Substitutions in a nanobody against ribonuclease VapC

The target was ribonuclease VapC from Actinomycetes: MPEAVLDNSAYARIRTTPAVRDAVLEYVGSPLHTLRSVLVQRMEIGVSARDVAEYDAGMSVLAGMPVLPQTDAVVAVAHEMQRALVQRGTHRGPKVVDVVIAATALVHDAEVLHYDADYDLIADAEPRLRTRWVVPRGSVA

The starting nanobody, numbered sequentially along its chain, was: EVQLVESGGGLVQTGDSLRLSCAASGSSLYPNLMAWFRQAPGKQRELVARVDVFGSTEYADFAKVRFTISRDTAKQTVYLQMSSLRPEDTAVYYCAVDLLFVEYWGQGTQVTVSS

Predicted complex (target, then binder):
Amino acid sequence: MPEAVLDNSAYARIRTTPAVRDAVLEYVGSPLHTLRSVLVQRMEIGVSARDVAEYDAGMSVLAGMPVLPQTDAVVAVAHEMQRALVQRGTHRGPKVVDVVIAATALVHDAEVLHYDADYDLIADAEPRLRTRWVVPRGSVA
Amino acid sequence: EVQLVESGGGLVQTGDSLRLSCAASGSSLYPNLMAWFRQAPGKQRELVARVDVFGSTEYADFAKVRFTISRDTAKQTVYLQMSSLRPEDTAVYYCAVDLLFVEYWGQGTQVTVSS
């Protein structure tokens, strides 16, 4: 069944960008699609909150997205991805958090649903990774 | 699209109990907040109770003693157990849910409490 991790680059746009909100709602409206979460992705959403009320609202949404566990395999894949980025000279582009999210998604056969070109860099370095622009790149701010 | 199906309303006498149910469908993501509101004739819609995905609840003052909200996350269903009903509880009761910061509303179910 298709599973995805909703990266903060897409999540953060839900309140401000109707096209992104509608795309995410359409994704979860399909009975075959499920959203999952990753520890560092949850923490990145959490740190973006402006106050406790916004924090709690974000955690409430994430509670509906079961966690993909960070196993020893995820650790190994994350280092492999980082090494591949170093070989390409692009390792300073993606955040460390993005690489951990990508590695977790790959190990658990999930895709990354995002609005961040850095995931293109990671996918170039690791072609097995599935990524999806939540809306076409450049169609929103 | 998210759909809400309410049930359990009806005509009852003072002192009776009723259980309202509302089932949400149309999304693989659980609503982060589920709530009951009511609107009596000629009055503004008012919160009765709400419950989040963690089971934390909030009640209007008039509901704190006599009403209990609960949810079944696996069925995406919220319940309102109403006891010791009074004529002033007569209203259309609405289910509402919050999913990804979008509010969805049911069509409402009539509760009428006679003397």

Structures were computed rather than measured, as was the verdict on whether each change strengthened, weakened or preserved binding.

The first mutant combined Y to L at position 30, D to T at position 52 and F to Q at position 101, and gave a large predicted loss. It could not be placed reliably on the target. In the starting nanobody, Y30 and D52 only grazed the surface, whereas F101 in CDR3 lay against target Y11, R15 and V61. Trading that ring for a polar amide was a plausible cause, although the substitution was not isolated.

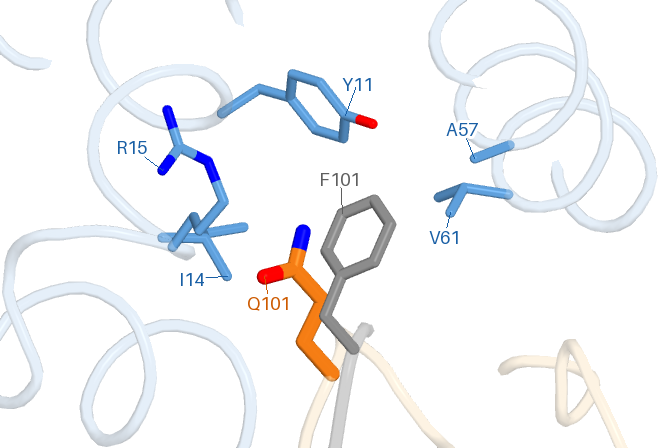
F to Q at position 101, with the old side chain gray, the new one orange and target Y11, I14, R15, A57 and V61 blue. The close-ups each come from a single predicted structure, whose polar contacts are dashed; some don't hold up in repeat predictions, and the text doesn't count them.

Three CDR1 substitutions, S to I at position 28, Y to S at position 30 and N to F at position 32, were together predicted to be severely damaging. S28 had hydrogen-bonded to the backbone of target V28 and H33, and N32 had rested on target S60 and V61. Both polar side chains became larger and hydrophobic, but no dependable complex emerged to show which change mattered.

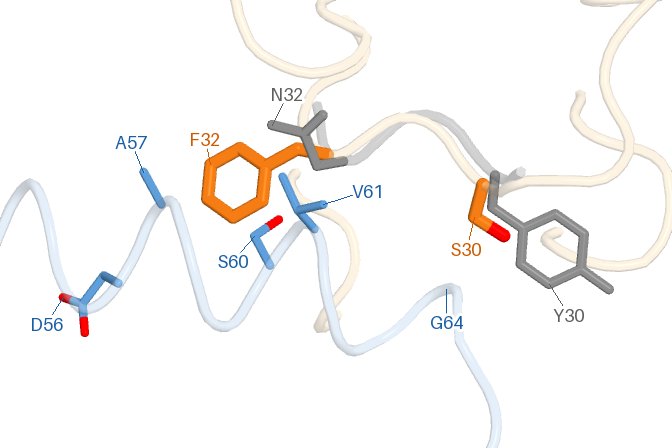
N to F at position 32 and Y to S at position 30, overlaid on the earlier design's pose, with target D56, A57, S60, V61 and G64.

N to E at position 32 brought a predicted gain, and this mutant became the running best. Glutamate stayed against target S60 and V61, while the hydrogen bond from the nanobody's backbone at this position to S60 disappeared. These contacts did not explain the improvement.

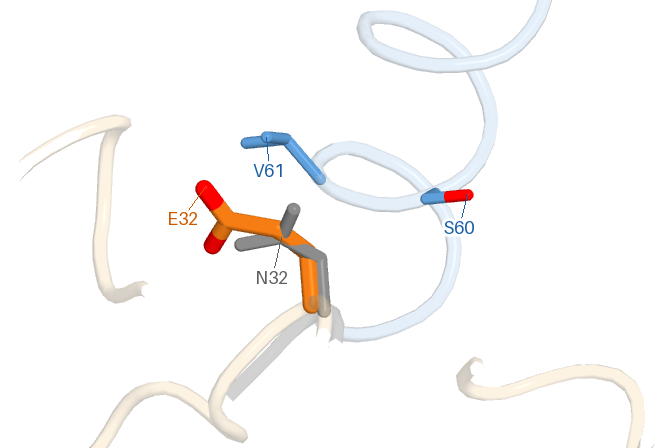
N to E at position 32, beside target S60 and V61.

In CDR2, V to L at position 53 was predicted to be tolerated, leaving the running best unchanged. Valine had contacted target S60 and A63, and leucine kept the A63 contact. The backbones of nanobody L53 and E32 both gained hydrogen bonds to S60, but nanobody Y30 lost its close fit against target G64. These changes may have offset one another.

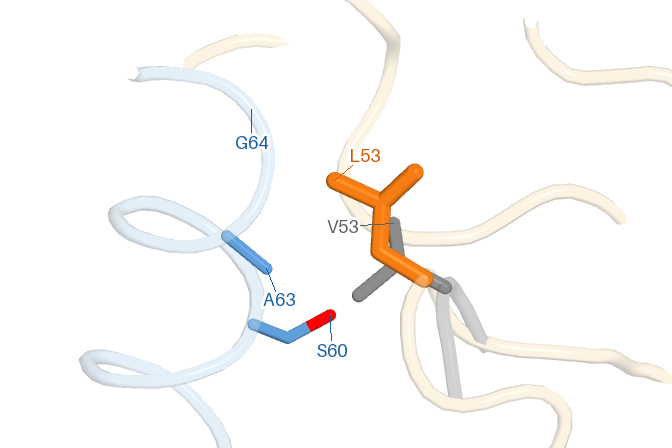
V to L at position 53, with target S60, A63 and G64.

A predicted loss followed from L to S at position 29. This CDR1 leucine had nestled among target V28, G64 and M65, whereas serine only brushed L35, G64 and M65. The nanobody shifted, losing the backbone-to-backbone bond between its S28 and target V28, along with the contacts of its F54 with target M59 and its L99 with target L25. Leucine therefore appeared to be a hydrophobic anchor that steadied the other loops too.

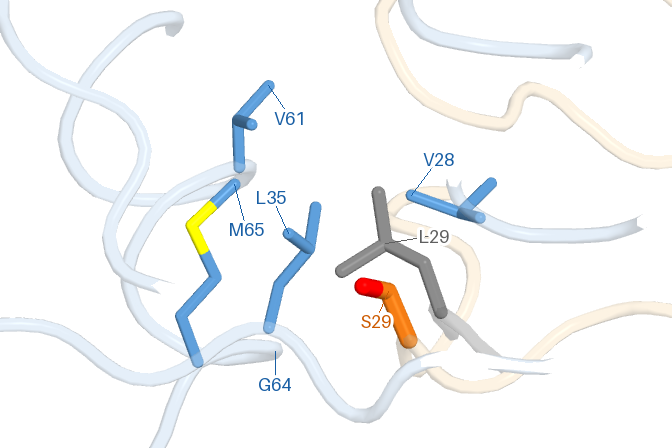
L to S at position 29, with target V28, L35, V61, G64 and M65.

On its own, S to I at position 28 produced a large predicted loss. No trustworthy binding arrangement was found. Isoleucine added bulk and lacked the hydroxyl with which serine had bonded to the backbone of target V28 and H33, suggesting that this polar contact mattered. The same substitution could have been enough to undermine the earlier CDR1 triple mutant.

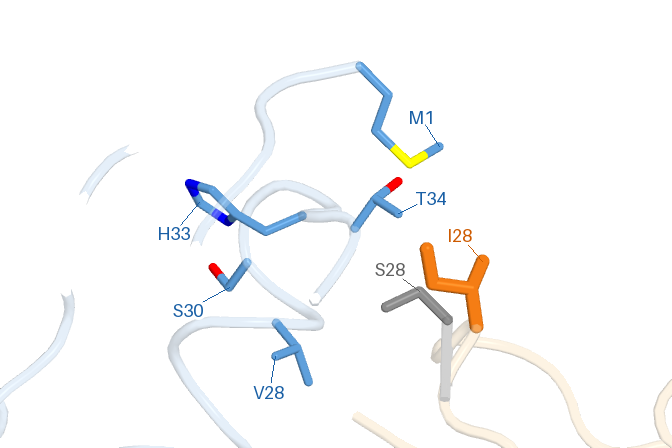
S to I at position 28, with target M1, V28, S30, H33 and T34.

The mutant carrying S to T at position 28, Y to N at position 30 and V to L at position 53 was predicted to be advantageous, and all three substitutions joined E32 in the running best. Threonine preserved serine's hydrogen bonds and added contact with target P31, H33 and T34. N30 made no lasting contact where tyrosine had met target G64, L53 lay against target A63, and the E32 backbone regained its bond to target S60.

Because threonine branches like isoleucine, the contrast between them pointed to the hydroxyl as the essential feature at position 28. Its extra methyl group may have helped, but the gain could be assigned only to the combination.

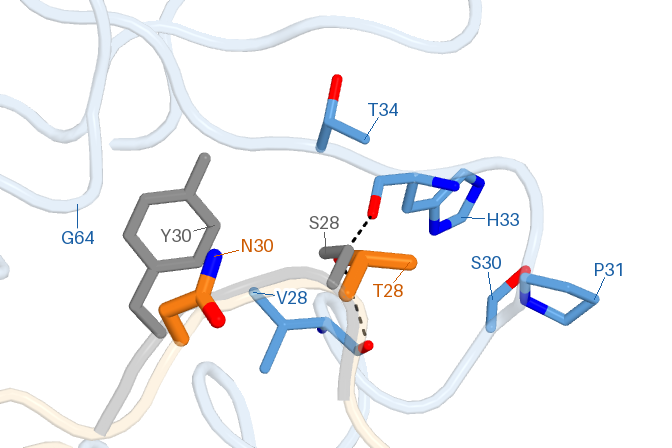
S to T at position 28 and Y to N at position 30, with target V28, S30, P31, H33, T34 and G64.

In CDR3, L to R at position 100 was predicted to be highly damaging. Leucine had sat on a hydrophobic patch formed by the helical target residues I14, V24 and L25, and the mutant had no credible docked position. A long, charged side chain was probably costly to bury against these nonpolar groups.

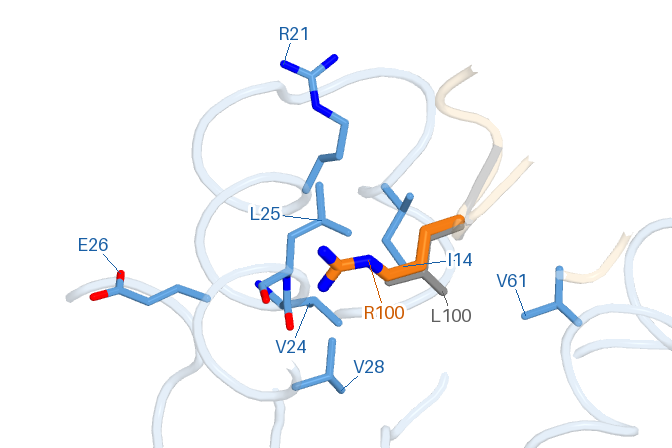
L to R at position 100, overlaid on the earlier design's pose, with target I14, R21, V24, L25, E26, V28 and V61.

L to I at position 29 gave a large predicted loss. Isoleucine still met target V28, but contacted L35 in place of G64 and M65, and nanobody L100 lost its contact with target I14. The two side chains are equal in size and differ in where they branch, so this site seemed to require a particular shape as well as hydrophobicity.

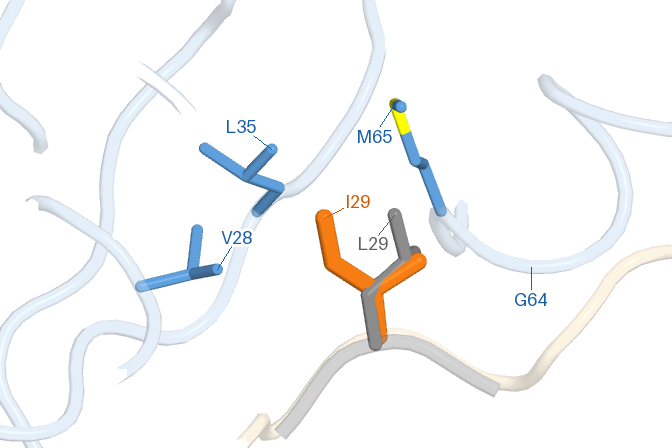
L to I at position 29, with target V28, L35, G64 and M65.

With L to M at position 100, the result was a large predicted loss. Methionine kept target I14 and L25, gave up V24 and reached V61 and M65, while nanobody V102 picked up target L25. The wider reach offered no clear explanation for the loss. Leucine's fit against V24, or the cost of ordering a more flexible chain, may have mattered.

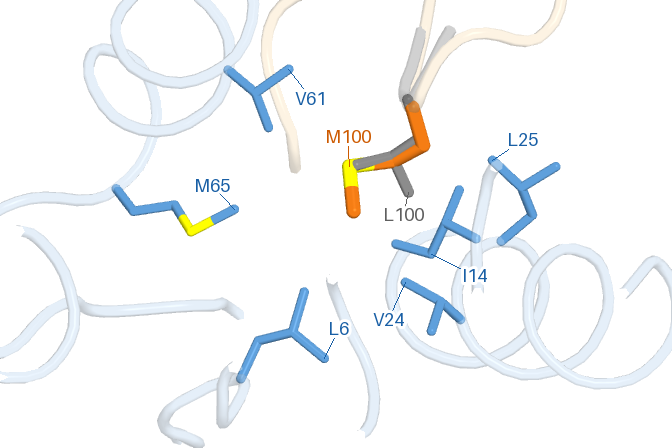
L to M at position 100, with target L6, I14, V24, L25, V61 and M65.

L to W at position 100 was predicted to be severely damaging. The modelled complex became too uncertain for contacts to be read. Although largely nonpolar, the rigid indole was probably too big for the space that leucine had occupied beside target I14, V24 and L25.

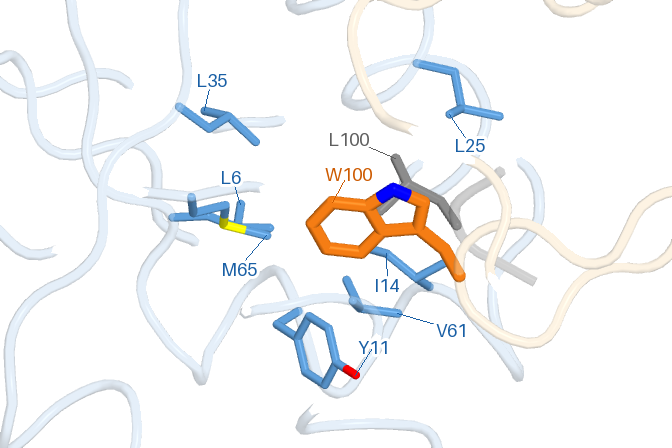
L to W at position 100, with target L6, Y11, I14, L25, L35, V61 and M65.

F to L at position 54 yielded a predicted gain and was carried into the running best. Leucine retained the ring's contacts with target M59 and S60 but not with A63. Its CDR2 neighbour L53 now settled against S60 and formed a backbone hydrogen bond to it. The smaller side chain may have let the loop sit more snugly on this target helix.

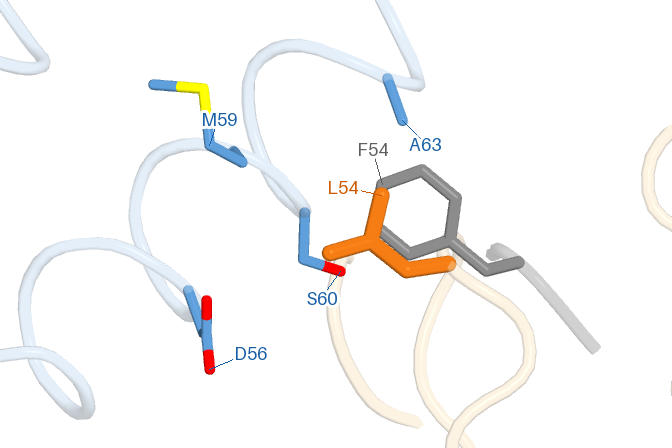
F to L at position 54, with target D56, M59, S60 and A63.

A large predicted loss came from L to A at position 29. The nanobody no longer had a well-defined place on the target. A methyl group presumably could not fill the space among target V28, G64 and M65, in keeping with the anchoring role suggested by the serine and isoleucine mutants.

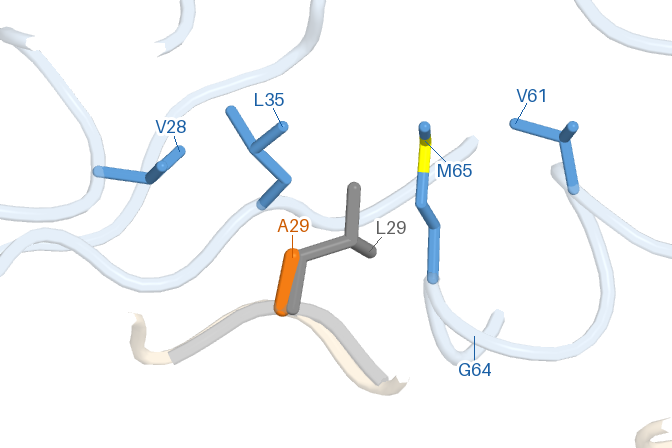
L to A at position 29, with target V28, L35, V61, G64 and M65.

Together, D to Y at position 52, F to L at position 101 and Y to F at position 104 were predicted to be damaging. L101 still contacted target Y11, R15 and V61, and F104 met target L25 more fully than tyrosine had. However, Y52 only skimmed target S60, where aspartate had fitted closely. Nanobody E32 and L53 lost their backbone bonds to that serine and L53 no longer rested on it, although L54 gained target A63. Disruption around S60 was a reasonable explanation, but no single substitution could be blamed.

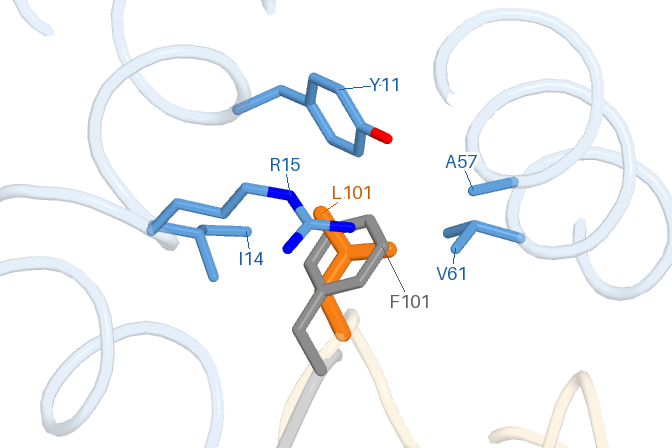
F to L at position 101, with target Y11, I14, R15, A57 and V61.

L to I at position 54 was predicted to be neutral, and the running best kept leucine. Isoleucine preserved the contacts with target M59 and S60 and added D56 without evident benefit. Branching seemed to matter much less here than at nanobody position 29.

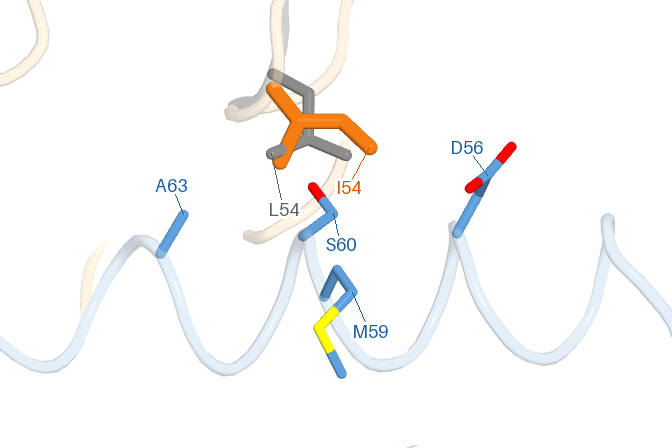
L to I at position 54, with target D56, M59, S60 and A63.

Combining D to E at position 52, F to H at position 101 and Y to F at position 104 led to a large predicted loss. No reliable interface remained to inspect. Histidine, more polar than phenylalanine, may have suited the site at target Y11, R15 and V61 poorly, as glutamine may have earlier. The longer E52 could also have disturbed the contacts around target S60, and an effect of F104 could not be excluded.

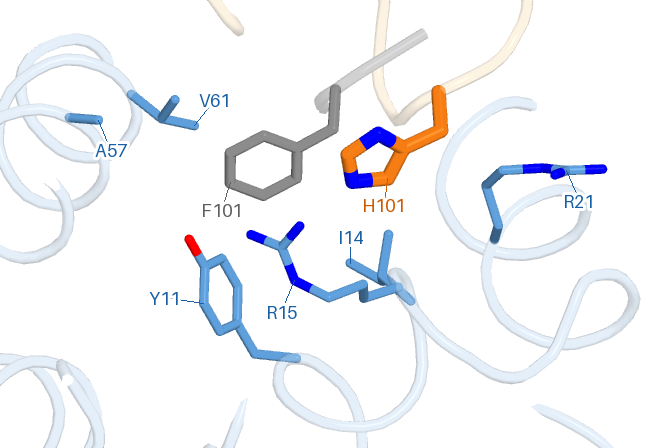
F to H at position 101, with target Y11, I14, R15, R21, A57 and V61.

The best design overall carried S to T at position 28, Y to N at position 30, N to E at position 32, V to L at position 53 and F to L at position 54. It showed a large predicted gain over the start, with a confidently modelled interface.

Its sequence was: EVQLVESGGGLVQTGDSLRLSCAASGSTLNPELMAWFRQAPGKQRELVARVDLLGSTEYADFAKVRFTISRDTAKQTVYLQMSSLRPEDTAVYYCAVDLLFVEYWGQGTQVTVSS

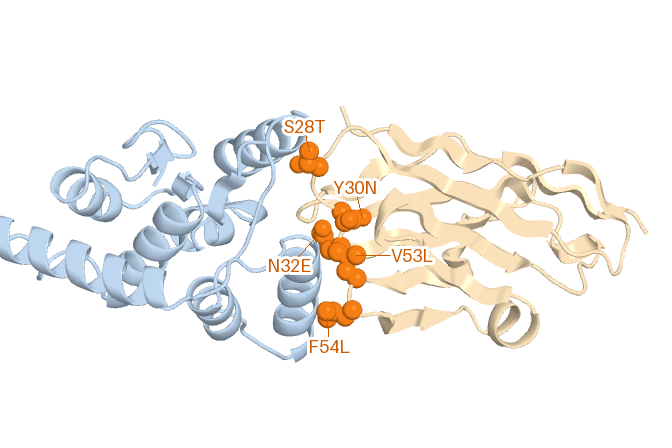
The whole final complex, with the target pale blue, the nanobody pale orange and the side chains that differ from the start as orange spheres.

Against this target, the predictions favored two closely fitted leucines in the binder: L29 on target V28, G64 and M65, and L100 on target I14, V24 and L25, flanked by nanobody L99 and V102. They also favored a small hydroxyl-bearing residue at position 28 to bond with the target backbone at V28 and H33. Phenylalanine remained the best-supported choice at position 101, facing target Y11, R15 and V61, though its replacements were only tried alongside other substitutions. Around target S60, the preferred arrangement was E32, D52 and L53, with backbone hydrogen bonds from positions 32 and 53, and leucine or isoleucine at position 54.

The predictions argued against isoleucine at position 28, against shrinking or rebranching L29, and against a charged, bulkier or more flexible replacement for L100. More tentatively, they disfavored polar side chains at position 101 and changes that loosened the contacts around target S60.